# A nanobody interface with a DUF2237 domain-containing protein

The target is a DUF2237 domain-containing protein: MTDSEDRNVEGDALEPCSTDPETGYLRDGNCRHLARDPGRHEVCAVLTDEFLSFSRAQGNDLVTPRPEMNFPGLEPGDRWCLCLPRWIEAKAAGVAPPVVLAATNESVLEAVDHETLREYAAD

The starting binder is a nanobody (VHH) of 122 residues: EVQLVESGGGLVQPGGSLRLSCAASGFLIRLYFMSWVRQAPGKGLEWIGRIDTDGDTEYNPSLKSLVTISRDNSKNTLYLQMNSLRAEDTATYYCARENIDGVSLKVYFSIWGQGTTVTVSS

Structure prediction before any mutation:
């Protein structure tokens, strides 16, 4: 085995979060756990207008297009590998977006228990 | 309300050891990469090293024999152990929280402590 295979919070193989928009720290569509990822882009979330507005106000602007980086801006309904700390701060403020459990990395469980994540399950 | 407070600095003789602490409030250090940085009088900032969210460390190669970074997540506190100190290690020592721009993926230090001063002198 040349690479580690990530697992989701259900104990199964990690499923892709989104390839349109192309998300993840590696921009390969997957919410991988990577030692070199300071953001911990491990939570596959279904973005909401409420979350996007809140997160922008907290300094995490995912809405404004950045054409020089081939980033069109995200909209409600898009799936995105959110930074774990950003999801946690949104939860504390009552605006955490739903999560896709099958595409959310098991590493998140060290900070958020499974029952809590199930309360935010997108499906 | 996010804050980092360093402590443990002071006067130490050459060859001595010292452990610095960095107490965090308003966020959980286990969720972030955390760094130590120092600044000698009249000099620029020098990165010492960091601890990642898995607890693994990386050090400035010129300092790695001198320092050890650790943390205690239950106390939300970062540590810098320094050994075999020399006069050139006299500096103000800072802890800093690393953040990442979610789009550009560039790393920057978003929160800094006020620093704690270490003086190595006989």
């Amino acid at each position: 085995m040349t690479d580690s295979e990530d697992r989701n919070v259900e104990g199964d193989a990690l499923e892709p979060c989104s390839t349109d928009p192309e998300t993840g720290y590696l921009r390969d569509g997957n919410c991988r756990h990577l030692a070199r990822d300071p953001g911990r882009h491990e939570v596959c979330a279904v973005l909401t207008d409420e979350f996007l507005s809140f997160s922008r106000a907290q300094g995490n602007d995912l809405v404004t297009p950045r054409p020089e980086m081939n980033f069109p801006g995200l909209e409600p309904g898009d799936r995105w590998c959110l930074c774990l700390p950003r999801w946690i701060e949104a939860k504390a403020a009552g605006v955490a977006p739903p999560v896709v459990l099958a595409a959310t990395n098991e590493s998140v469980l060290e900070a958020v228990d499974h029952e809590t994540l199930r309360e935010y399950a997108a499906d | 309300e996010v804050q980092l407070v360093e402590s443990g600095g002071g006067l130490v003789q050459p060859g001595g050891s010292l452990r610095l602490s960095c107490a965090a409030s308003g966020f959980l250090i286990r969720l972030y990469f955390m760094s130590w940085v120092r600044q000698a009088p009249g000099k620029g900032l020098e990165w010492i090293g960091r601890i990642d969210t898995d607890g693994d460390t990386e050090y400035n190669p010129s300092l790695k024999s001198l320092v050890t970074i650790s943390r205690d997540n239950s106390k939300n506190t970062l540590y810098l152990q320094m050994n075999s100190l020399r006069a050139e290690d006299t500096a103000t020592y800072y802890c800093a929280r690393e953040n990442i721009d979610g789009v550009s993926l560039k790393v920057y230090f978003s929160i800094w402590g006020q620093g704690t001063t270490v003086t190595v002198s006989s």

The site consists mostly of target loops, bordered by helices. The binder's CDR1 rests on target R36, D37, P38 and the helical P85, while CDR2 meets target H33 and R40. CDR3 spans target Y25, R27, P38, H41, R66, M69 and F71. Numbering runs sequentially along each chain and follows no antibody scheme.

All structures and effects on binding are computed, so they are plausible estimates rather than measurements. Each variant is made from and compared with the incumbent, the best design so far.

## CDR3 and its neighbouring loops

In terms of predicted binding, F33->Y/V103->E is a step backward from the starting design. In the incumbent, binder F33 lies against target R36, D37 and P38, and binder V103 against target R66, M69 and F71. The variant cannot be placed reliably on the target, so its contacts are unknown and neither substitution can be singled out. Both are dropped.

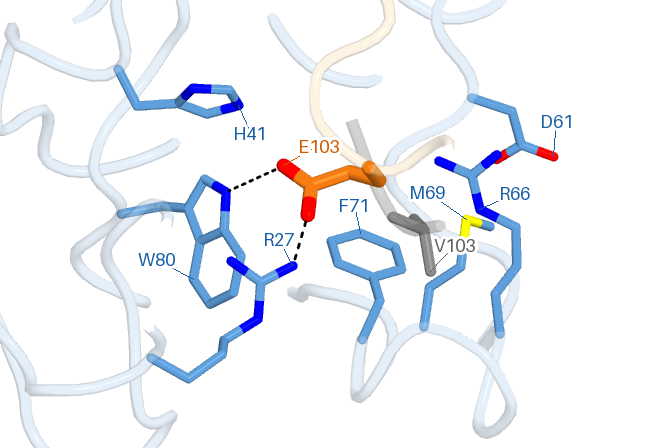
Binder V103->E is shown with the old side chain gray, the new one orange and target residues, including R66, M69 and F71, blue. Dashes in these pictures mark polar contacts in a single prediction; only those that persist from model to model count as bonds in the text.

The bottom line on G102->D is much improved predicted binding. Glycine offers only a backbone hydrogen bond to target R27. Aspartate keeps it, adds hydrogen bonds to target H41 and W80, and leans on target L62. The side chain probably fills a vacant space where ring NH groups can donate to a carboxylate. This variant becomes the incumbent.

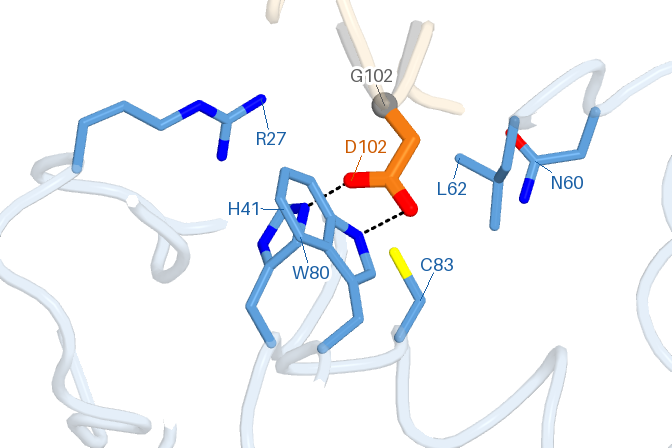
Binder G102->D is shown with target R27, H41, L62 and W80.

D54->W/L105->D is expected to weaken binding. Binder position 54 trades a hydrogen bond to target H33 for glancing contact with H33, L34, A35 and D37. Binder L105 rests on target Y25 and R27, whereas aspartate only grazes Y25. Binder F33 also loses target R36 and D37, and binder T53 loses target R40. New contacts at binder I100 and D102 apparently fail to compensate. Either substitution could be responsible, and neither is kept.

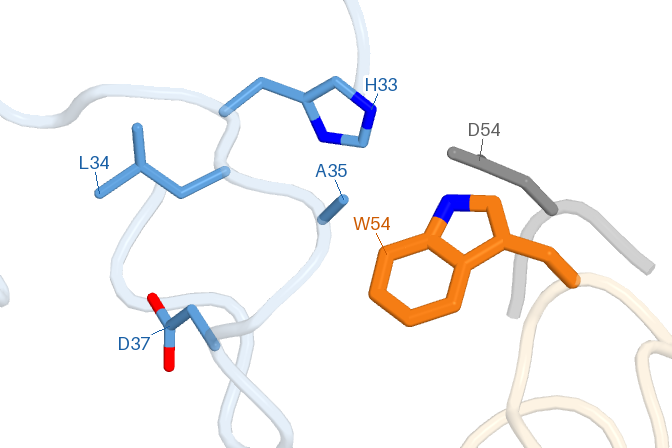
Binder D54->W is shown with target H33, L34, A35 and D37.

## The CDR1 surface

For modelled binding, L31->N is a step backward. Binder L31 lightly brushes target R40, L84, P85, I88 and A111, and asparagine reaches only P85, I88 and A111. Binder F33 also loses target R36. A polar amide probably suits this largely nonpolar patch less well, and leucine stays.

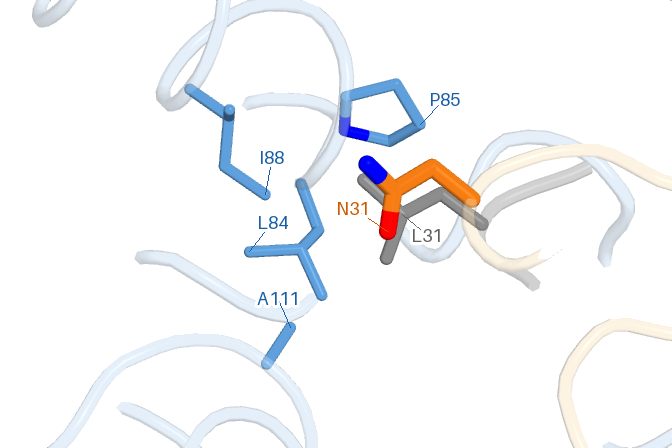
Binder L31->N is shown with target L84, P85, I88 and A111.

The verdict on F33->W is that predicted binding is essentially unaffected. The larger ring still covers target R36 and P38 but gives up D37, and binder D102 loses its hydrogen bond to target W80. Either aromatic side chain seems to serve here, and the incumbent keeps phenylalanine.

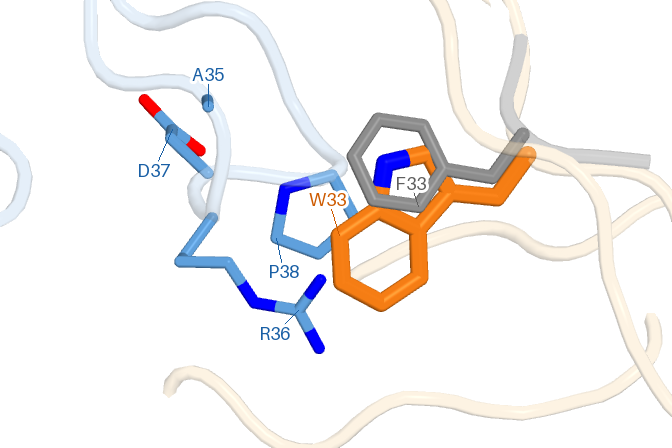
Binder F33->W is shown with target R36, D37 and P38.

R30->F is expected to improve binding. Arginine only skims target R40, E110 and A111, whereas phenylalanine settles against the helical E110 and A111. A rigid ring plausibly covers the alanine methyl and the glutamate's hydrocarbon stem better than a flexible, charged chain does. Binder F30 is carried forward with D102.

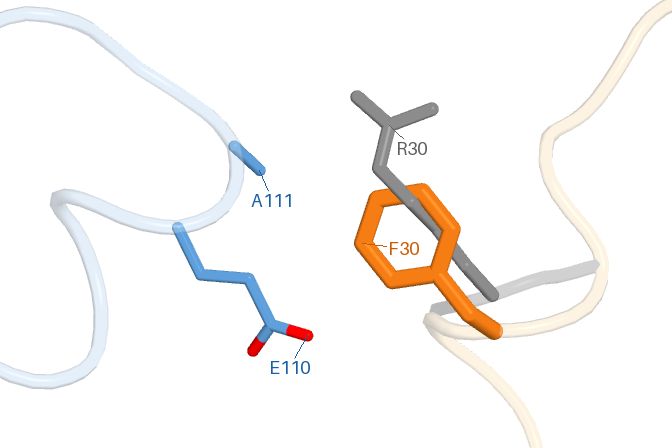
Binder R30->F is shown with target E110 and A111.

## Along CDR3 and across to CDR2

In terms of predicted binding, Y108->D falls behind the incumbent. Binder Y108 hydrogen-bonds to target R86, but aspartate finds no lasting partner, perhaps because it is too short to exploit the opposite charge. Binder I100 also shifts from target P38 and H41 to G39, C83 and P85, and binder D102 loses its bond to target H41. Tyrosine is retained.

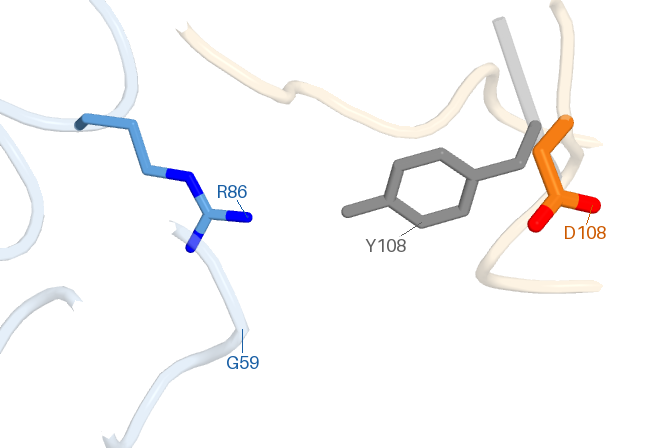
Binder Y108->D is shown with target G59 and R86.

The result of D52->T/D102->Y is poorer predicted binding. Binder position 52 remains in marginal contact with target A35. At binder 102, tyrosine lies against target G24, H41 and W80 and bonds to the G24 backbone, but forfeits aspartate's hydrogen bonds to target R27, N60, H41 and W80. Losing that network is the likelier cause, although the substitutions are not separated. The incumbent stands.

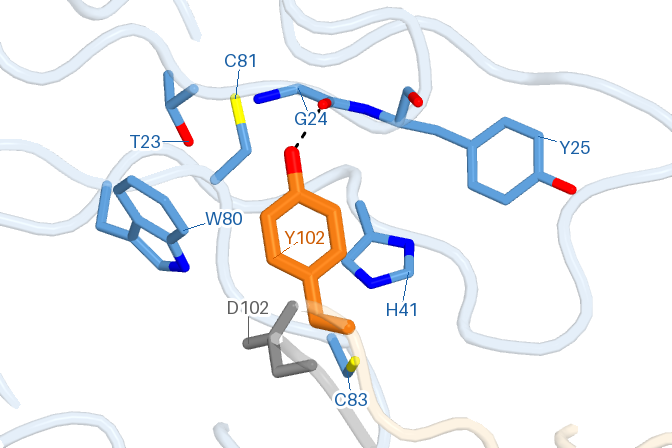
Binder D102->Y is shown with target G24, H41 and W80.

L105->S is expected to weaken binding greatly. Serine still contacts target Y25, as leucine does, so the local contacts alone do not explain the size of the loss. Leucine may bury more of the ring and brace CDR3: without it, binder I100 leaves target H41, and binder D102 bonds to that histidine through the backbone instead. Leucine is kept.

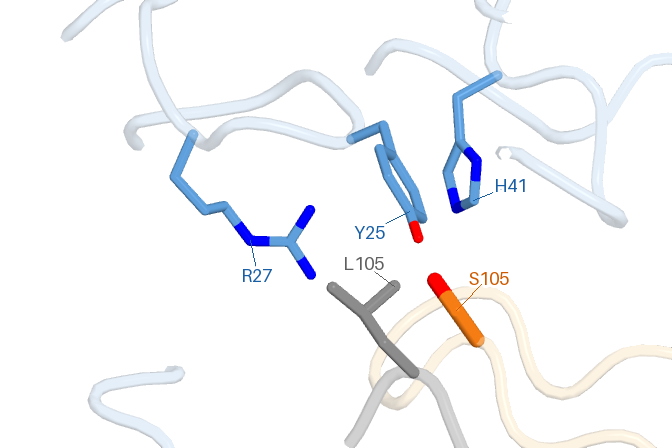
Binder L105->S is shown with target Y25, R27 and H41.

For computed binding, V103->K is a step backward. Valine nestles among target R66, M69 and F71. Lysine retains only F71 and adds a hydrogen bond to the backbone of target D61. That bond probably cannot repay the lost packing, especially with a positive charge near target R66. Valine remains.

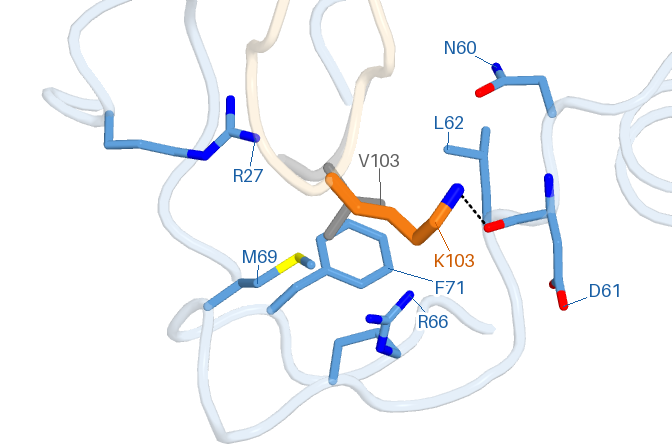
Binder V103->K is shown with target D61, R66, M69 and F71.

The bottom line on D102->W/V103->I is far poorer predicted binding. Isoleucine preserves valine's packing and adds a backbone hydrogen bond to target R27. Tryptophan spreads over target F51, N60, L62, L82, C83 and R86 and bonds to N60, but lacks aspartate's bonds to target H41 and W80. Broad contact seems a poor replacement for matched polar partners, though isoleucine may share the blame. Both substitutions are discarded.

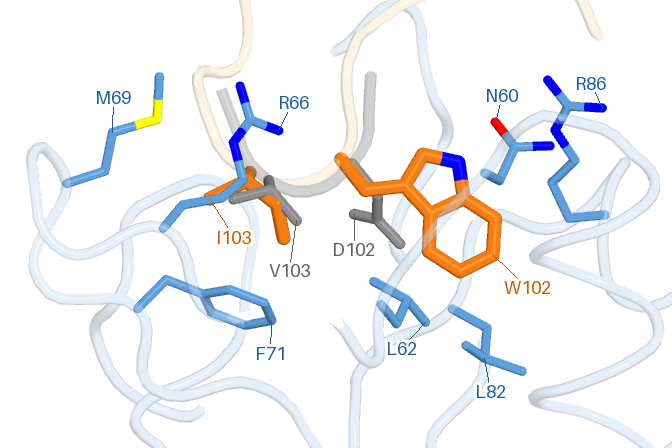
Binder D102->W/V103->I is shown with target N60, L62, R66, M69, F71, L82 and R86.

D54->W alone is expected to weaken binding. Like aspartate, tryptophan hydrogen-bonds to target H33, and it adds packing against target H33, R40, S107 and E110. Elsewhere, binder F33 loses target R36, and binder I100 loses a backbone hydrogen bond to target R86. The bulky ring may nudge the other loops out of position. Aspartate stays.

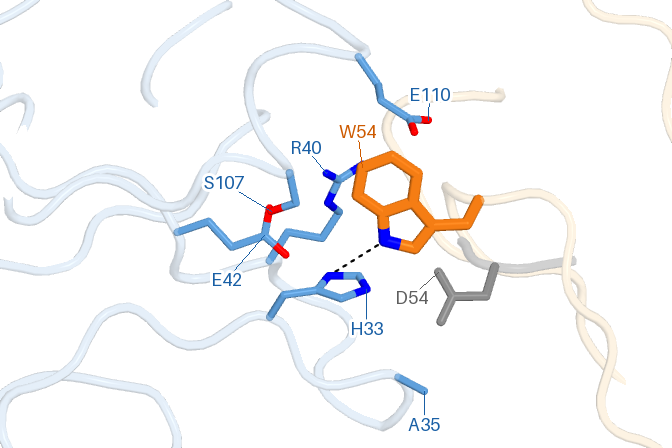
Binder D54->W is shown with target H33, R40, S107 and E110.

In terms of predicted binding, S104->R is a large step backward. Serine sits against target M69. Arginine instead lies on target Y25 and bonds to its backbone, bringing a positive charge close to target R27. Binder D102 loses its backbone bond to that arginine, and binder I100 leaves target P38 and H41. Charge repulsion plausibly disturbs the whole loop, and serine is retained.

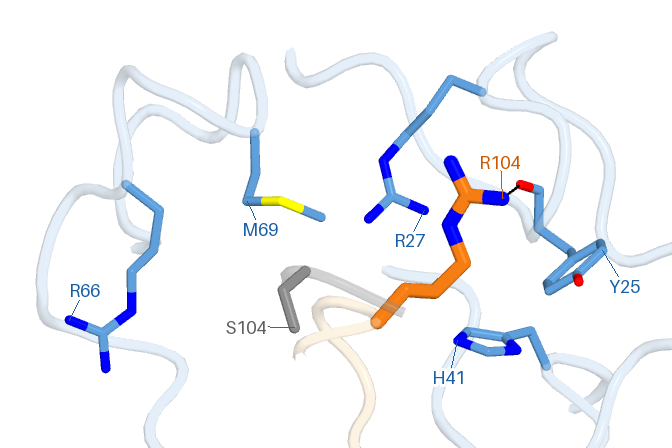
Binder S104->R is shown with target Y25, R27 and M69.

The verdict on D101->L is much poorer modelled binding. Aspartate forms a salt bridge with target R66, whereas leucine makes only faint contact with target H41, G59, N60, C83 and R86. Binder I100 and D102 both lose interactions with target H41. The charge pair may help position CDR3 in the incumbent, which is unchanged.

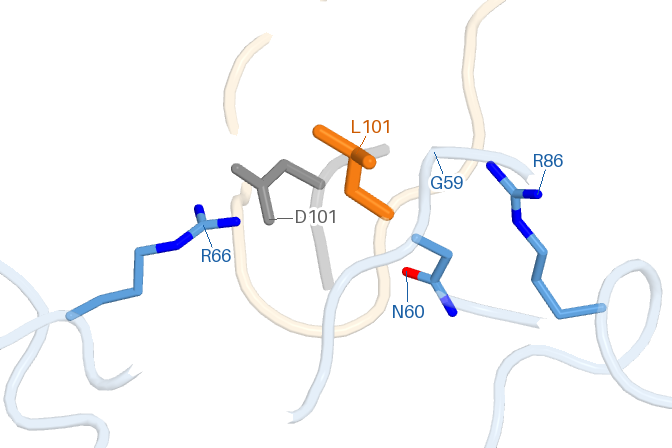
Binder D101->L is shown with target G59, N60, R66 and R86.

## CDR2 and the surrounding contacts

D52->N/D102->E is expected to improve binding. At binder 52, slight contact with target A35 becomes a hydrogen bond to its backbone. At binder 102, glutamate gives up the backbone bond to target N60 but keeps the bonds to target R27, H41 and W80. It also gains a salt bridge with target R27 and packing against W80, presumably because the extra methylene extends its reach. Binder L31 gains target I88, while binder L105 loses target Y25. The credit cannot be divided, and both substitutions enter the incumbent.

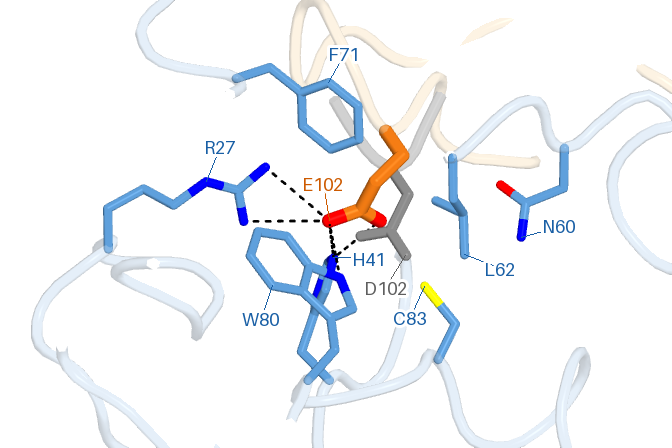
Binder D102->E is shown with target R27, H41, L62 and W80.

For predicted binding, L31->M is a step backward. Methionine keeps leucine's contacts with target L84 and I88 and adds P85, so the contacts do not explain the result. Its more flexible chain may cost more to hold in place. Leucine is kept.

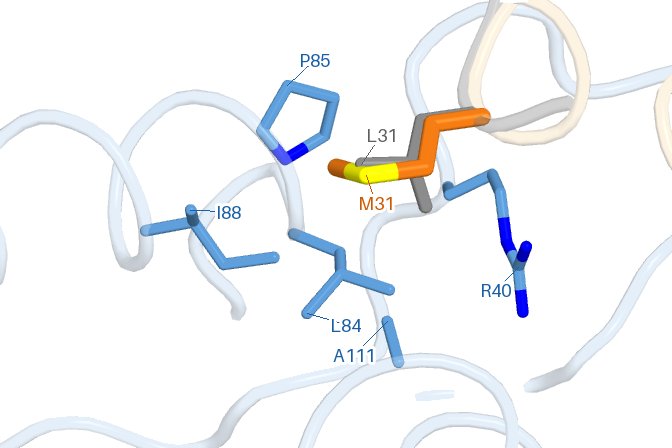
Binder L31->M is shown with target L84, P85 and I88.

The result of N52->L/V107->T is improved predicted binding. Leucine exchanges the bond to target A35 for packing against target R36, while threonine rests on target P38 as valine does. Binder E58 gains a salt bridge with target R36. Engaging both the stem and the charged tip of this arginine may outweigh the losses: binder L31 leaves target I88, and binder D54 and E102 lose their bonds to target H33 and W80, respectively. Neither substitution is tested alone, and both are kept.

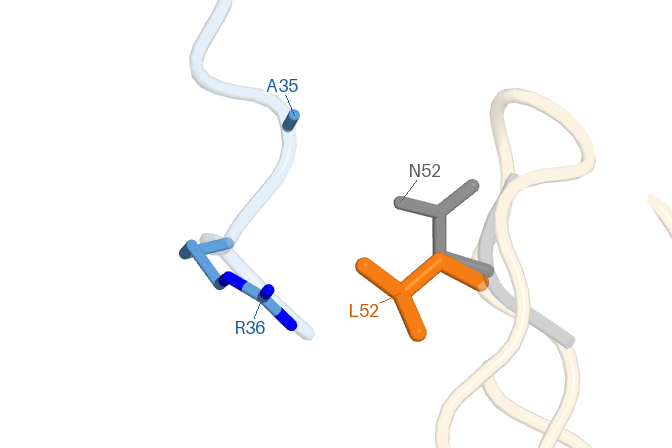
Binder N52->L is shown with target A35 and R36.

## The interface as a whole

The best design of the series carries R30->F/D52->L/G102->E/V107->T relative to the start. It is predicted to bind far better than the starting design, and its interface is modelled with confidence.

Its sequence is: EVQLVESGGGLVQPGGSLRLSCAASGFLIFLYFMSWVRQAPGKGLEWIGRILTDGDTEYNPSLKSLVTISRDNSKNTLYLQMNSLRAEDTATYYCARENIDEVSLKTYFSIWGQGTTVTVSS

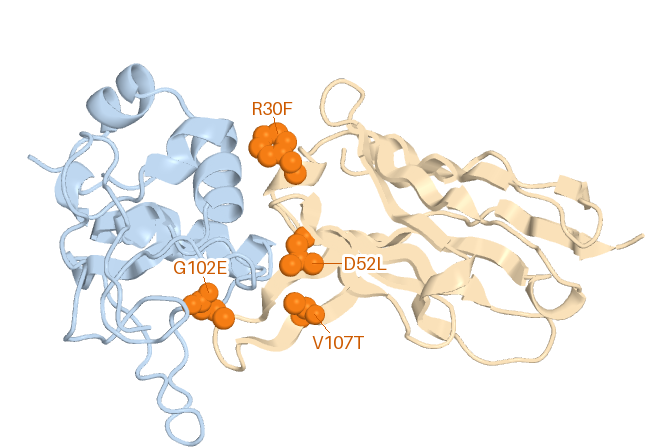
The whole final complex is shown with the target pale blue, the binder pale orange and side chains that differ from the start as orange spheres.

The predictions favor, above all, an acidic side chain at binder 102, facing target R27, H41 and W80. Aspartate gives a large predicted gain alone, and glutamate does better still when paired with binder N52. Around it, the preferred design uses aliphatic packing: binder I100 on target Y25 and P38, binder V103 on target M69 and F71, and binder L105 on target Y25. The predictions also favor a small serine at binder 104 and keeping binder D101 and Y108, although these residues are not among the final model's main contacts.

In CDR1, they favor phenylalanine at binder 30 and leucine at 31 against the target helices, with an aromatic ring at binder 33 over target R36 and P38. Binder L52 and T107 are favored as a pair on that same loop, where binder E58 supplies the counter-charge to target R36.

The predictions disfavor positive charge at binder 103 or 104, small polar residues at 105, asparagine or methionine at 31, and tryptophan at 54. Variants with aromatic rings at binder 102 also fare worse, though each carries another substitution. On this target, matching charge and shape appears to matter more than touching more of the surface.